Our target is a DUF1934 domain-containing protein from a Clostridiaceae bacterium.

Here is its sequence: MIKVNIRISSNFQERPDAISSGTFEMKDGQHILQWFQLPEKDEPFGAQYILTYKIGSGILDISRTGNVVSKMRFCSGARTRGELATPEGCFELEIYTHLLVVPDGPNDEAHLVYDLTFLGQEPMRNELRIFLTKNDDEN

And here is the 72-residue minibinder we start from: PEIYRVDVFGQPREDGNTIYILALVYTEDGKPFLALIEYDKKTGKYTIYIYSSKGPVEKYITEDIDFKLRLL

Predicted structure:
Amino acid sequence: MIKVNIRISSNFQERPDAISSGTFEMKDGQHILQWFQLPEKDEPFGAQYILTYKIGSGILDISRTGNVVSKMRFCSGARTRGELATPEGCFELEIYTHLLVVPDGPNDEAHLVYDLTFLGQEPMRNELRIFLTKNDDEN
Amino acid sequence: PEIYRVDVFGQPREDGNTIYILALVYTEDGKPFLALIEYDKKTGKYTIYIYSSKGPVEKYITEDIDFKLRLL
Repeated sequence: MIKVNIRISSNFQERPDAISSGTFEMKDGQHILQWFQLPEKDEPFGAQYILTYKIGSGILDISRTGNVVSKMRFCSGARTRGELATPEGCFELEIYTHLLVVPDGPNDEAHLVYDLTFLGQEPMRNELRIFLTKNDDEN
Repeated sequence: PEIYRVDVFGQPREDGNTIYILALVYTEDGKPFLALIEYDKKTGKYTIYIYSSKGPVEKYITEDIDFKLRLL
């Protein structure tokens, strides 16, 4: 388990990159990136994120636990399922992944381009980059 | 209900005069709601459709939204 600094960039204009700390691990045929978002007013217990890539499968899962729970599956060139749970209900999202690049170490980048569709409406295109740098806290 | 925060799930998608945004909207008590937001480029107004598992529950119109990034 390797400590990493995480910078999340989106192509959503006028939004600053999100900065966090987490861990990168290669275990049981999977790459696992985990980070915790500290508590905020609308997230009093914070949120845990887990990114899991099954080596050889082409499948990337991103999950969140907290006040909002989500599970999003990405597979390049495929339609997959996303789930979102709020206090008001559970919702299904359709995901189509155009680009899926996963990190291969603690100094690397994830790069996703995908469409989200809710209730068959117009798809929303998203591009995410997750930059990992090894946190060299030595001792 | 007063909307305190809007977290978008990605880049808004344009179709003609309308921009579509899938988001979580938060009321002042911190409760999150899944919402579809439509921006009318001619009027400069946002229409927010708030959803429960039973479908759309509430419609809200505003000109002032402060968006934040949300990882899915």

The site draws on several target strands and their loops. It offers hydrophobic side chains, including F12, W35, Y49, V68, L84, F91, F118 and L128, alongside an acidic loop carrying E40, D42 and E43. Every structure and outcome you will hear about comes from a predictive model, and none has been measured in an assay.

Each trial makes one replacement in the binder and compares it with the best design so far, which we call the parent.

## Trial 1: Y26M

We begin in the binder's third strand, where Y26 only grazes target E43 and V68, and put in methionine. Binding-wise, the Y26M variant is predicted to be essentially unchanged. The methionine just brushes target N67, so one marginal contact seems to stand in for another. We keep the parent.

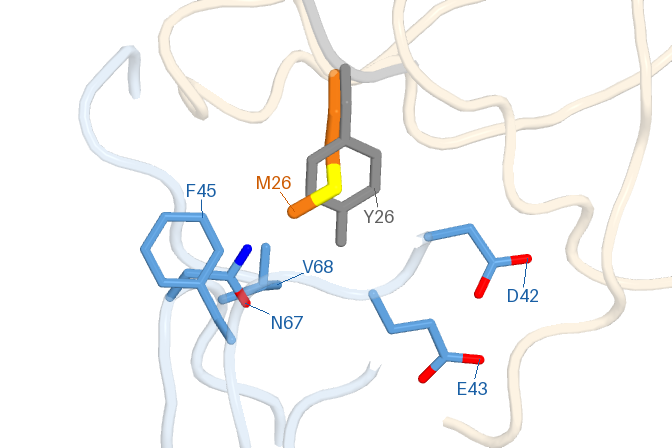
Y26M near target E43, N67 and V68, with the old side chain in gray, the new one in orange and target residues in blue. Here and below, any dashes link polar atoms that lie close in one sampled model; some don't hold up in repeat predictions, and the text doesn't count them.

## Trial 2: Q11G

Binder Q11, in a loop, hydrogen-bonds to target N11 and pairs backbone to backbone with target R125. Glycine removes its side chain altogether.

Q11G is a predicted gain for binding, and it becomes the parent. The backbone of G11 now bonds to target N126, while binder F9 loses its own bond to that residue. Binder I21 and L69 pick up packing on target F12 and S9 respectively, and binder R13 gives up its salt bridge to target E122. Glycine allows backbone angles that other residues resist, which may let the loop and its neighbors settle more comfortably.

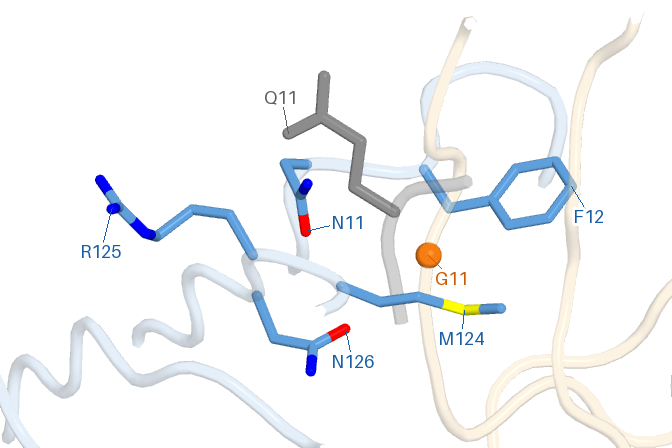
Q11G with target N11, F12, R125 and N126.

## Trial 3: F9N

In the first strand, binder F9 rests against target L116. Given F9N, the model would expect binding that is about the same. The backbone hydrogen bond to target N126 moves from binder G11 to the new asparagine, and binder L36 gains packing on target F118. Either the ring contributes little, or these shifts make up for it. The parent stays.

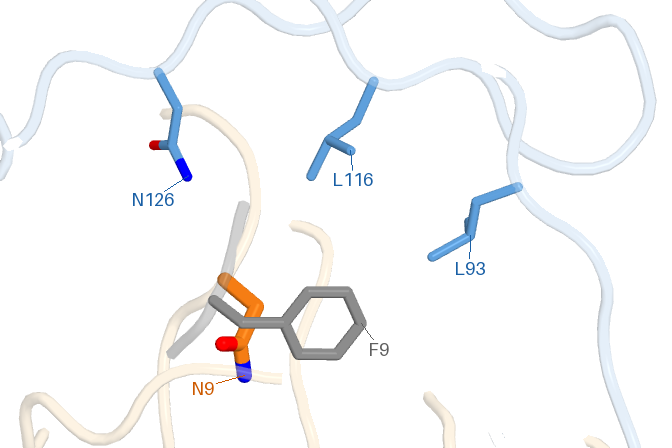
F9N with target L93, L116 and N126.

## Trial 4: R13Q

Binder R13, in the second strand, lies against target E122 and M124. We try glutamine, and predicted binding is much as before. Q13 keeps the M124 contact and hydrogen-bonds to the backbone of target R125. The arginine's salt bridge is already absent in the parent, so its charge probably has little to do. We leave R13 in place.

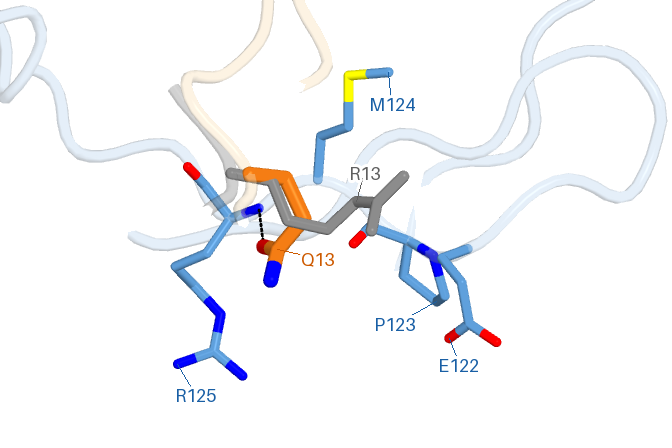
R13Q with target E122, M124 and R125.

## Trial 5: S52M

Now to a binder loop, where S52 makes only faint contact with target E88 and F91. S52M is binding-neutral in the prediction. Methionine does reach far enough to pack on E88, but a greasy side chain presumably gains little from a charged partner. It is not carried forward.

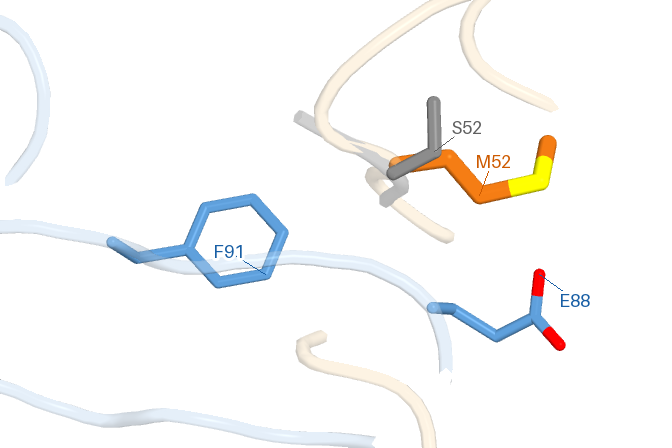
S52M with target E88 and F91.

## Trial 6: Y4F

Binder Y4, in the first strand, skims target D42, and phenylalanine takes away just its hydroxyl. Given Y4F, the model would expect binding that is effectively unaltered. The ring now packs on D42, and the hydroxyl appears dispensable. The parent stands.

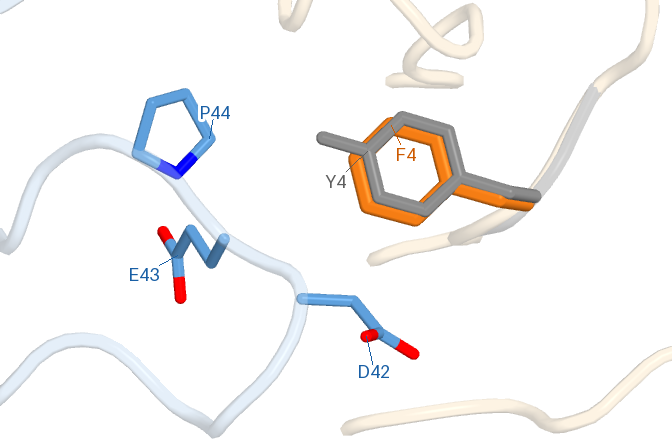
Y4F with target D42, E43 and P44.

## Trial 7: Y46N

In the fifth strand, binder Y46 hardly reaches target E14. Binding-wise, the Y46N variant is modelled as level with the parent. Asparagine makes no lasting contact with the target, which suggests that this position lies outside the working interface. We keep the tyrosine.

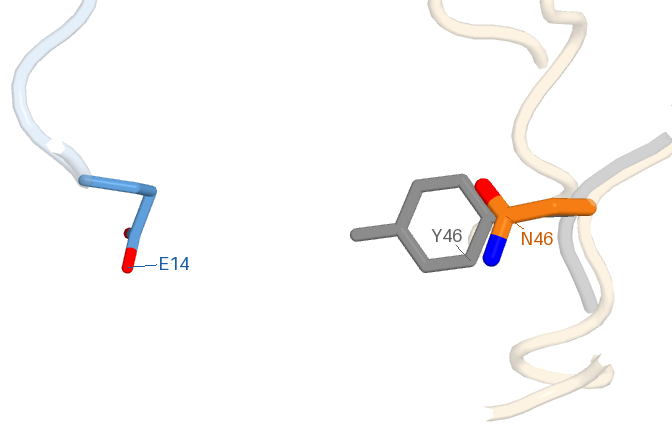
Y46N with target E14.

## Trial 8: L69Y

Let's turn to the binder's C-terminal tail, where L69 packs along target I8, S9 and S10. Tyrosine brings a larger, aromatic side chain.

L69Y is a large predicted gain for binding, so the parent now carries both Q11G and L69Y. The tyrosine packs on target S10 and F12. Binder G11 adds a backbone hydrogen bond to target N11, while binder F67 lets go of target F12 and R15. A likely reading is that the broad ring makes a better partner for F12, bringing the tail onto the same residue that binder V8, P12 and I21 contact.

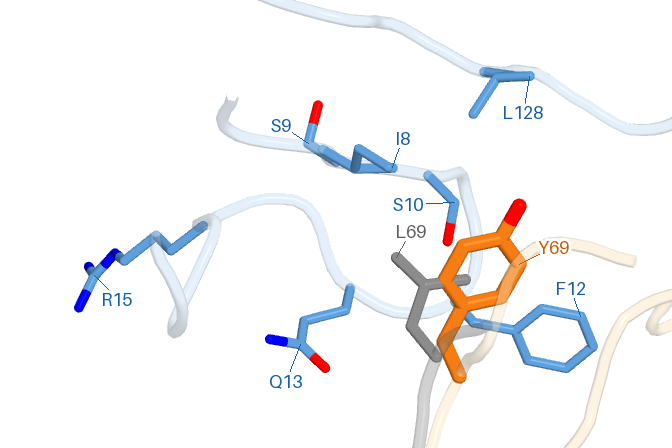
L69Y with target I8, S9, S10 and F12.

## Trial 9: L24Y

Binder L24, in the third strand, sits against the hydrophobic target residues V68 and L84. Given L24Y, the model would expect binding that is diminished, and we keep leucine.

The tyrosine touches the same residues, so its own contacts don't explain the loss. Elsewhere, binder I21 comes off target F12, and binder K68 loses its salt bridge to target E40. Perhaps the extra bulk nudges the whole binder out of position.

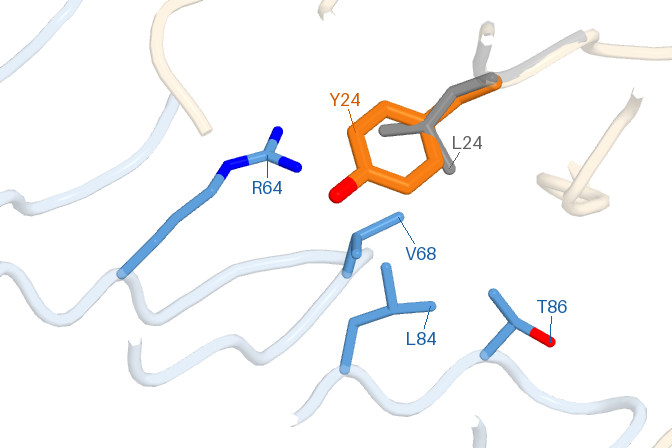
L24Y with target V68, L84 and T86.

## Trial 10: S52Y

We return to binder S52, still just brushing target E88 and F91, and offer tyrosine. Predicted binding hardly moves. The ring packs on E88, and binder S53 gains contacts with target G89 and C90, but binder L71 loses target L128. The gains and losses may simply cancel. The parent is retained.

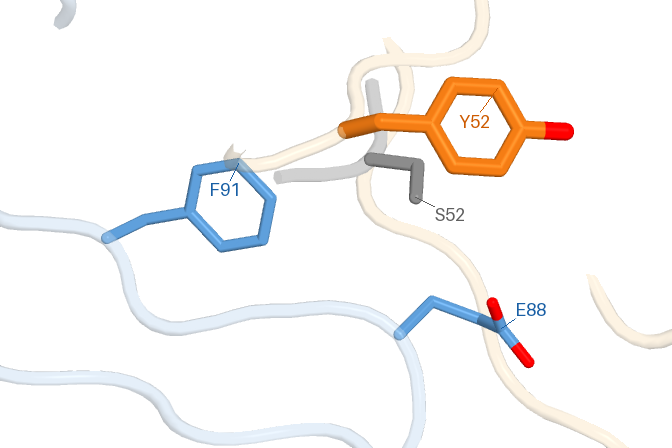
S52Y with target E88 and F91.

## Trial 11: L71W

In the tail, binder L71 nestles among target W35, Y49 and L128, with its backbone hydrogen-bonded to target Y49 and R64. We enlarge it to tryptophan.

L71W is a predicted loss for binding, and we set it aside. The tryptophan packs on target Q37 instead, without the leucine's contacts, and neighboring binder R70 loses its salt bridge to target E43. The indole is probably too large for this hydrophobic pocket and displaces the tail.

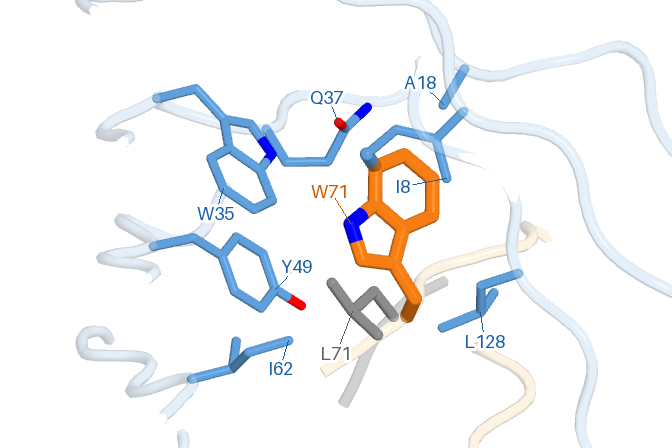
L71W with target W35, Q37, Y49 and L128.

## Trial 12: Y4R

In the current parent, binder Y4 packs on target D42. Given Y4R, the model would expect no real change in binding. Arginine keeps the packing and adds a salt bridge to D42. An ion pair at the edge of an interface competes with water, which may be why it earns so little. We stay with the parent.

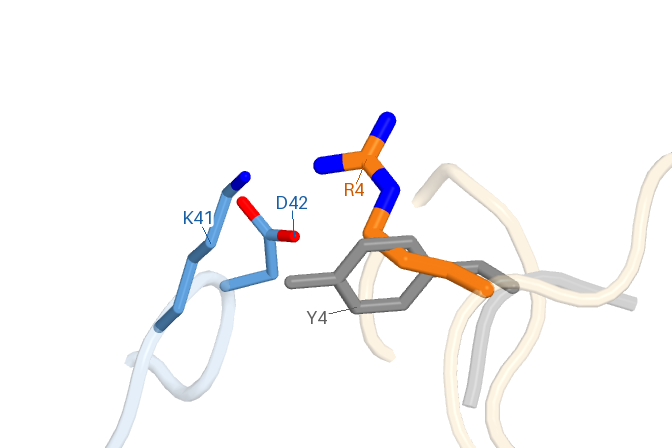
Y4R with target K41 and D42.

## Trial 13: S52T

Here binder S52, with its light touch on target E88 and F91, gains a methyl group. Binding-wise, the S52T variant is predicted to match the parent, which we keep. Threonine packs on E88, just as methionine and tyrosine do. Side chains of very different sizes fare alike, so this contact seems to count for little.

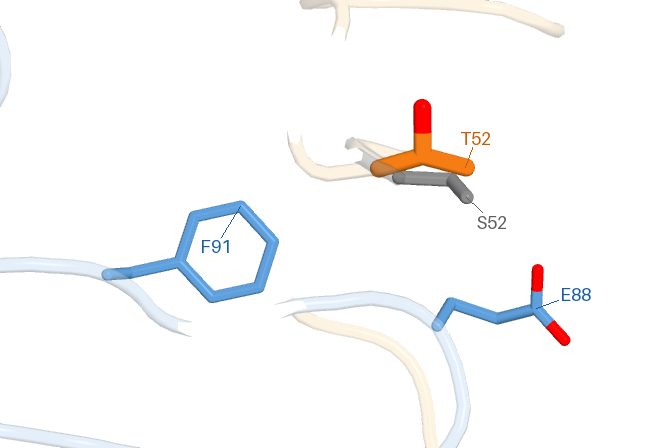
S52T with target E88 and F91.

## Trial 14: Y26H

Binder Y26 now sits at the fringe of target E43, R64, N67 and V68. Y26H is computed to be binding-neutral. Histidine hydrogen-bonds to N67, while binder L71 loses its backbone bond to R64. Taken with the methionine result, this suggests a tolerant, peripheral position. The tyrosine stays.

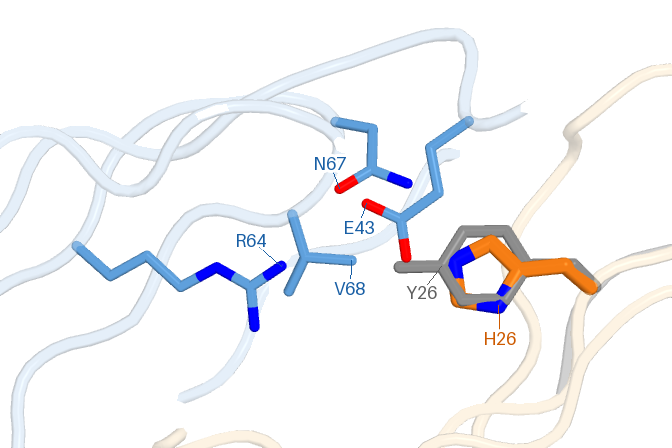
Y26H with target E43, R64, N67 and V68.

## Trial 15: S53N

Binder S53, in a loop, forms a hydrogen bond from its backbone to that of target E88. Given S53N, the model would expect binding that is about equal. Asparagine preserves that bond, packs on target G89 and bonds to the backbone of target C90. These additions may only repay the cost of shedding water. The parent is unchanged.

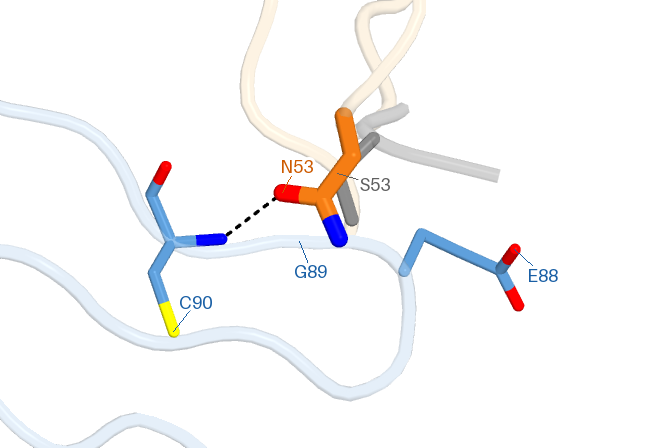
S53N with target E88, G89 and C90.

## Trial 16: L71E

Back to binder L71, packed against target W35, Y49 and L128, this time with glutamate. Binding-wise, the E71 variant is predicted to be impaired, so leucine remains.

Glutamate finds a hydrogen bond to target Y49 and a salt bridge to target R64, but the hydrophobic packing is gone. Notice that tryptophan forfeits that same packing. Filling the pocket appears to matter more than making polar contacts beside it.

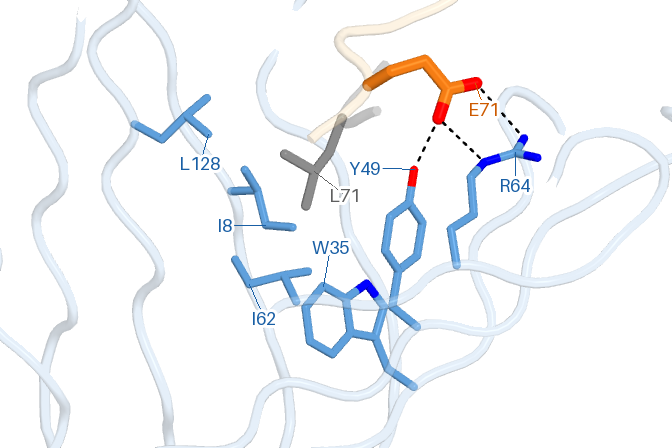
L71E with target W35, Y49, R64 and L128.

## Trial 17: Y69M

Binder Y69 lies on target S10 and F12, and we exchange it for a flexible methionine. Y69M is a loss for binding in the model, and is dropped. Methionine keeps S10 but misses F12, which binder F67 takes up again, and binder L71 loses its backbone bond to target R64. Leucine also lacks the F12 contact, supporting the idea that a ring reaching F12 is what helps here.

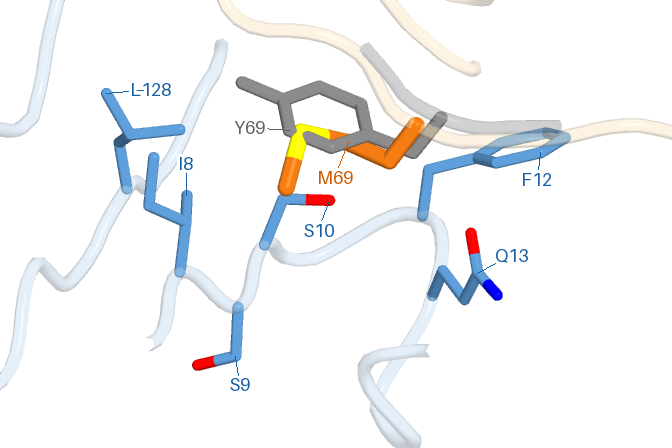
Y69M with target S10, F12 and L128.

## Trial 18: F33M

In the fourth strand, binder F33 leans on target E88. Given F33M, the model would expect binding that is largely unaltered. Methionine scarcely meets E88, so, as at binder position 52, packing on this glutamate looks optional. We keep the parent.

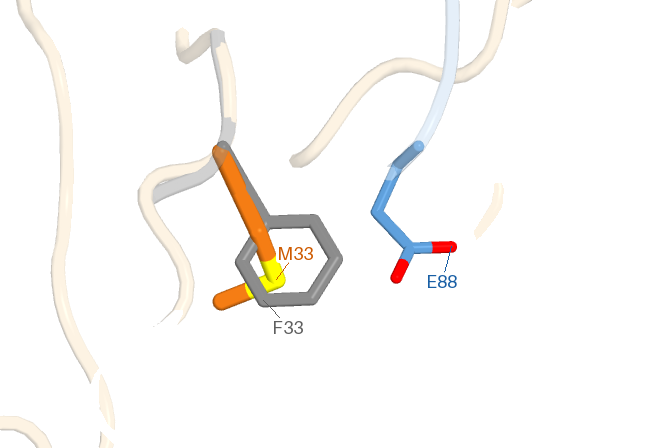
F33M with target E88.

## Trial 19: R5Y

Binder R5, in the first strand, packs on target E40 and forms a salt bridge with target E43. We substitute tyrosine.

Predicted binding is severely impaired, and arginine stays. The tyrosine only glances off target E40 and D42, the bridge to E43 disappears, and binder K68 loses its bridge to E40 as well. The arginine probably helps hold the acidic loop against the binder, a job for which a neutral ring is poorly suited.

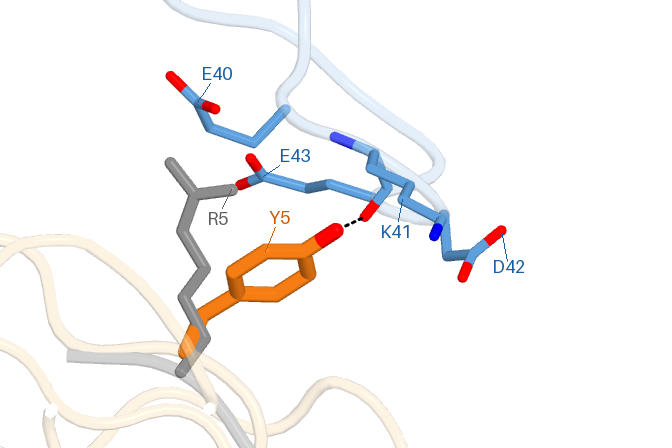
R5Y with target E40, D42 and E43.

## What this target wants

The best design carries Q11G and L69Y. Its predicted binding is far better than that of the starting design, and the model is confident in the interface.

Here is its sequence: PEIYRVDVFGGPREDGNTIYILALVYTEDGKPFLALIEYDKKTGKYTIYIYSSKGPVEKYITEDIDFKYRLL

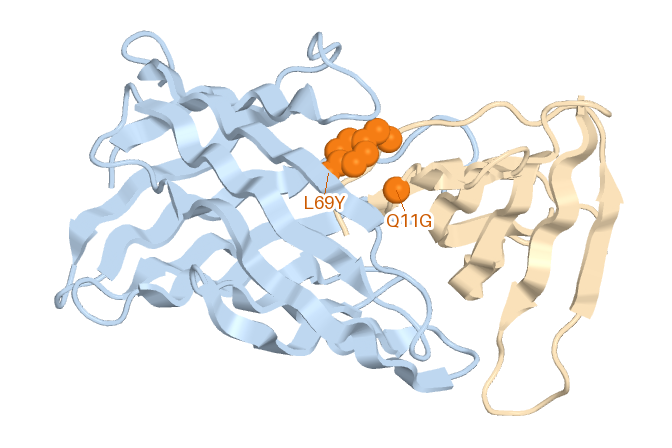
The whole final complex, with the target in pale blue, the binder in pale orange and the changed positions, Q11G and L69Y, as orange spheres.

So what do the predictions favor? In the binder's tail, they favor tyrosine at position 69 to reach target F12, and leucine at 71 to fit among target W35, Y49 and L128. They prefer glycine to glutamine at binder position 11, where the backbone bonds to target N11 and N126. And they favor arginine at binder position 5, facing the target's acidic loop, with binder K68 and R70 also forming salt bridges there.

Across the binder's sheet, leucine at 24 suits target V68 and L84. Binder L22, L34 and Y51 pack on the hydrophobic surface around target F118, though no trial tests them.

The predictions argue against a neutral ring at binder position 5, a bulky ring at 24 or 71, an acid at 71, and leucine or methionine in place of the tyrosine at 69. Binder positions 4, 9, 13, 26, 33, 46, 52 and 53 tolerate the replacements tried, but extra contacts there bring no clear predicted benefit.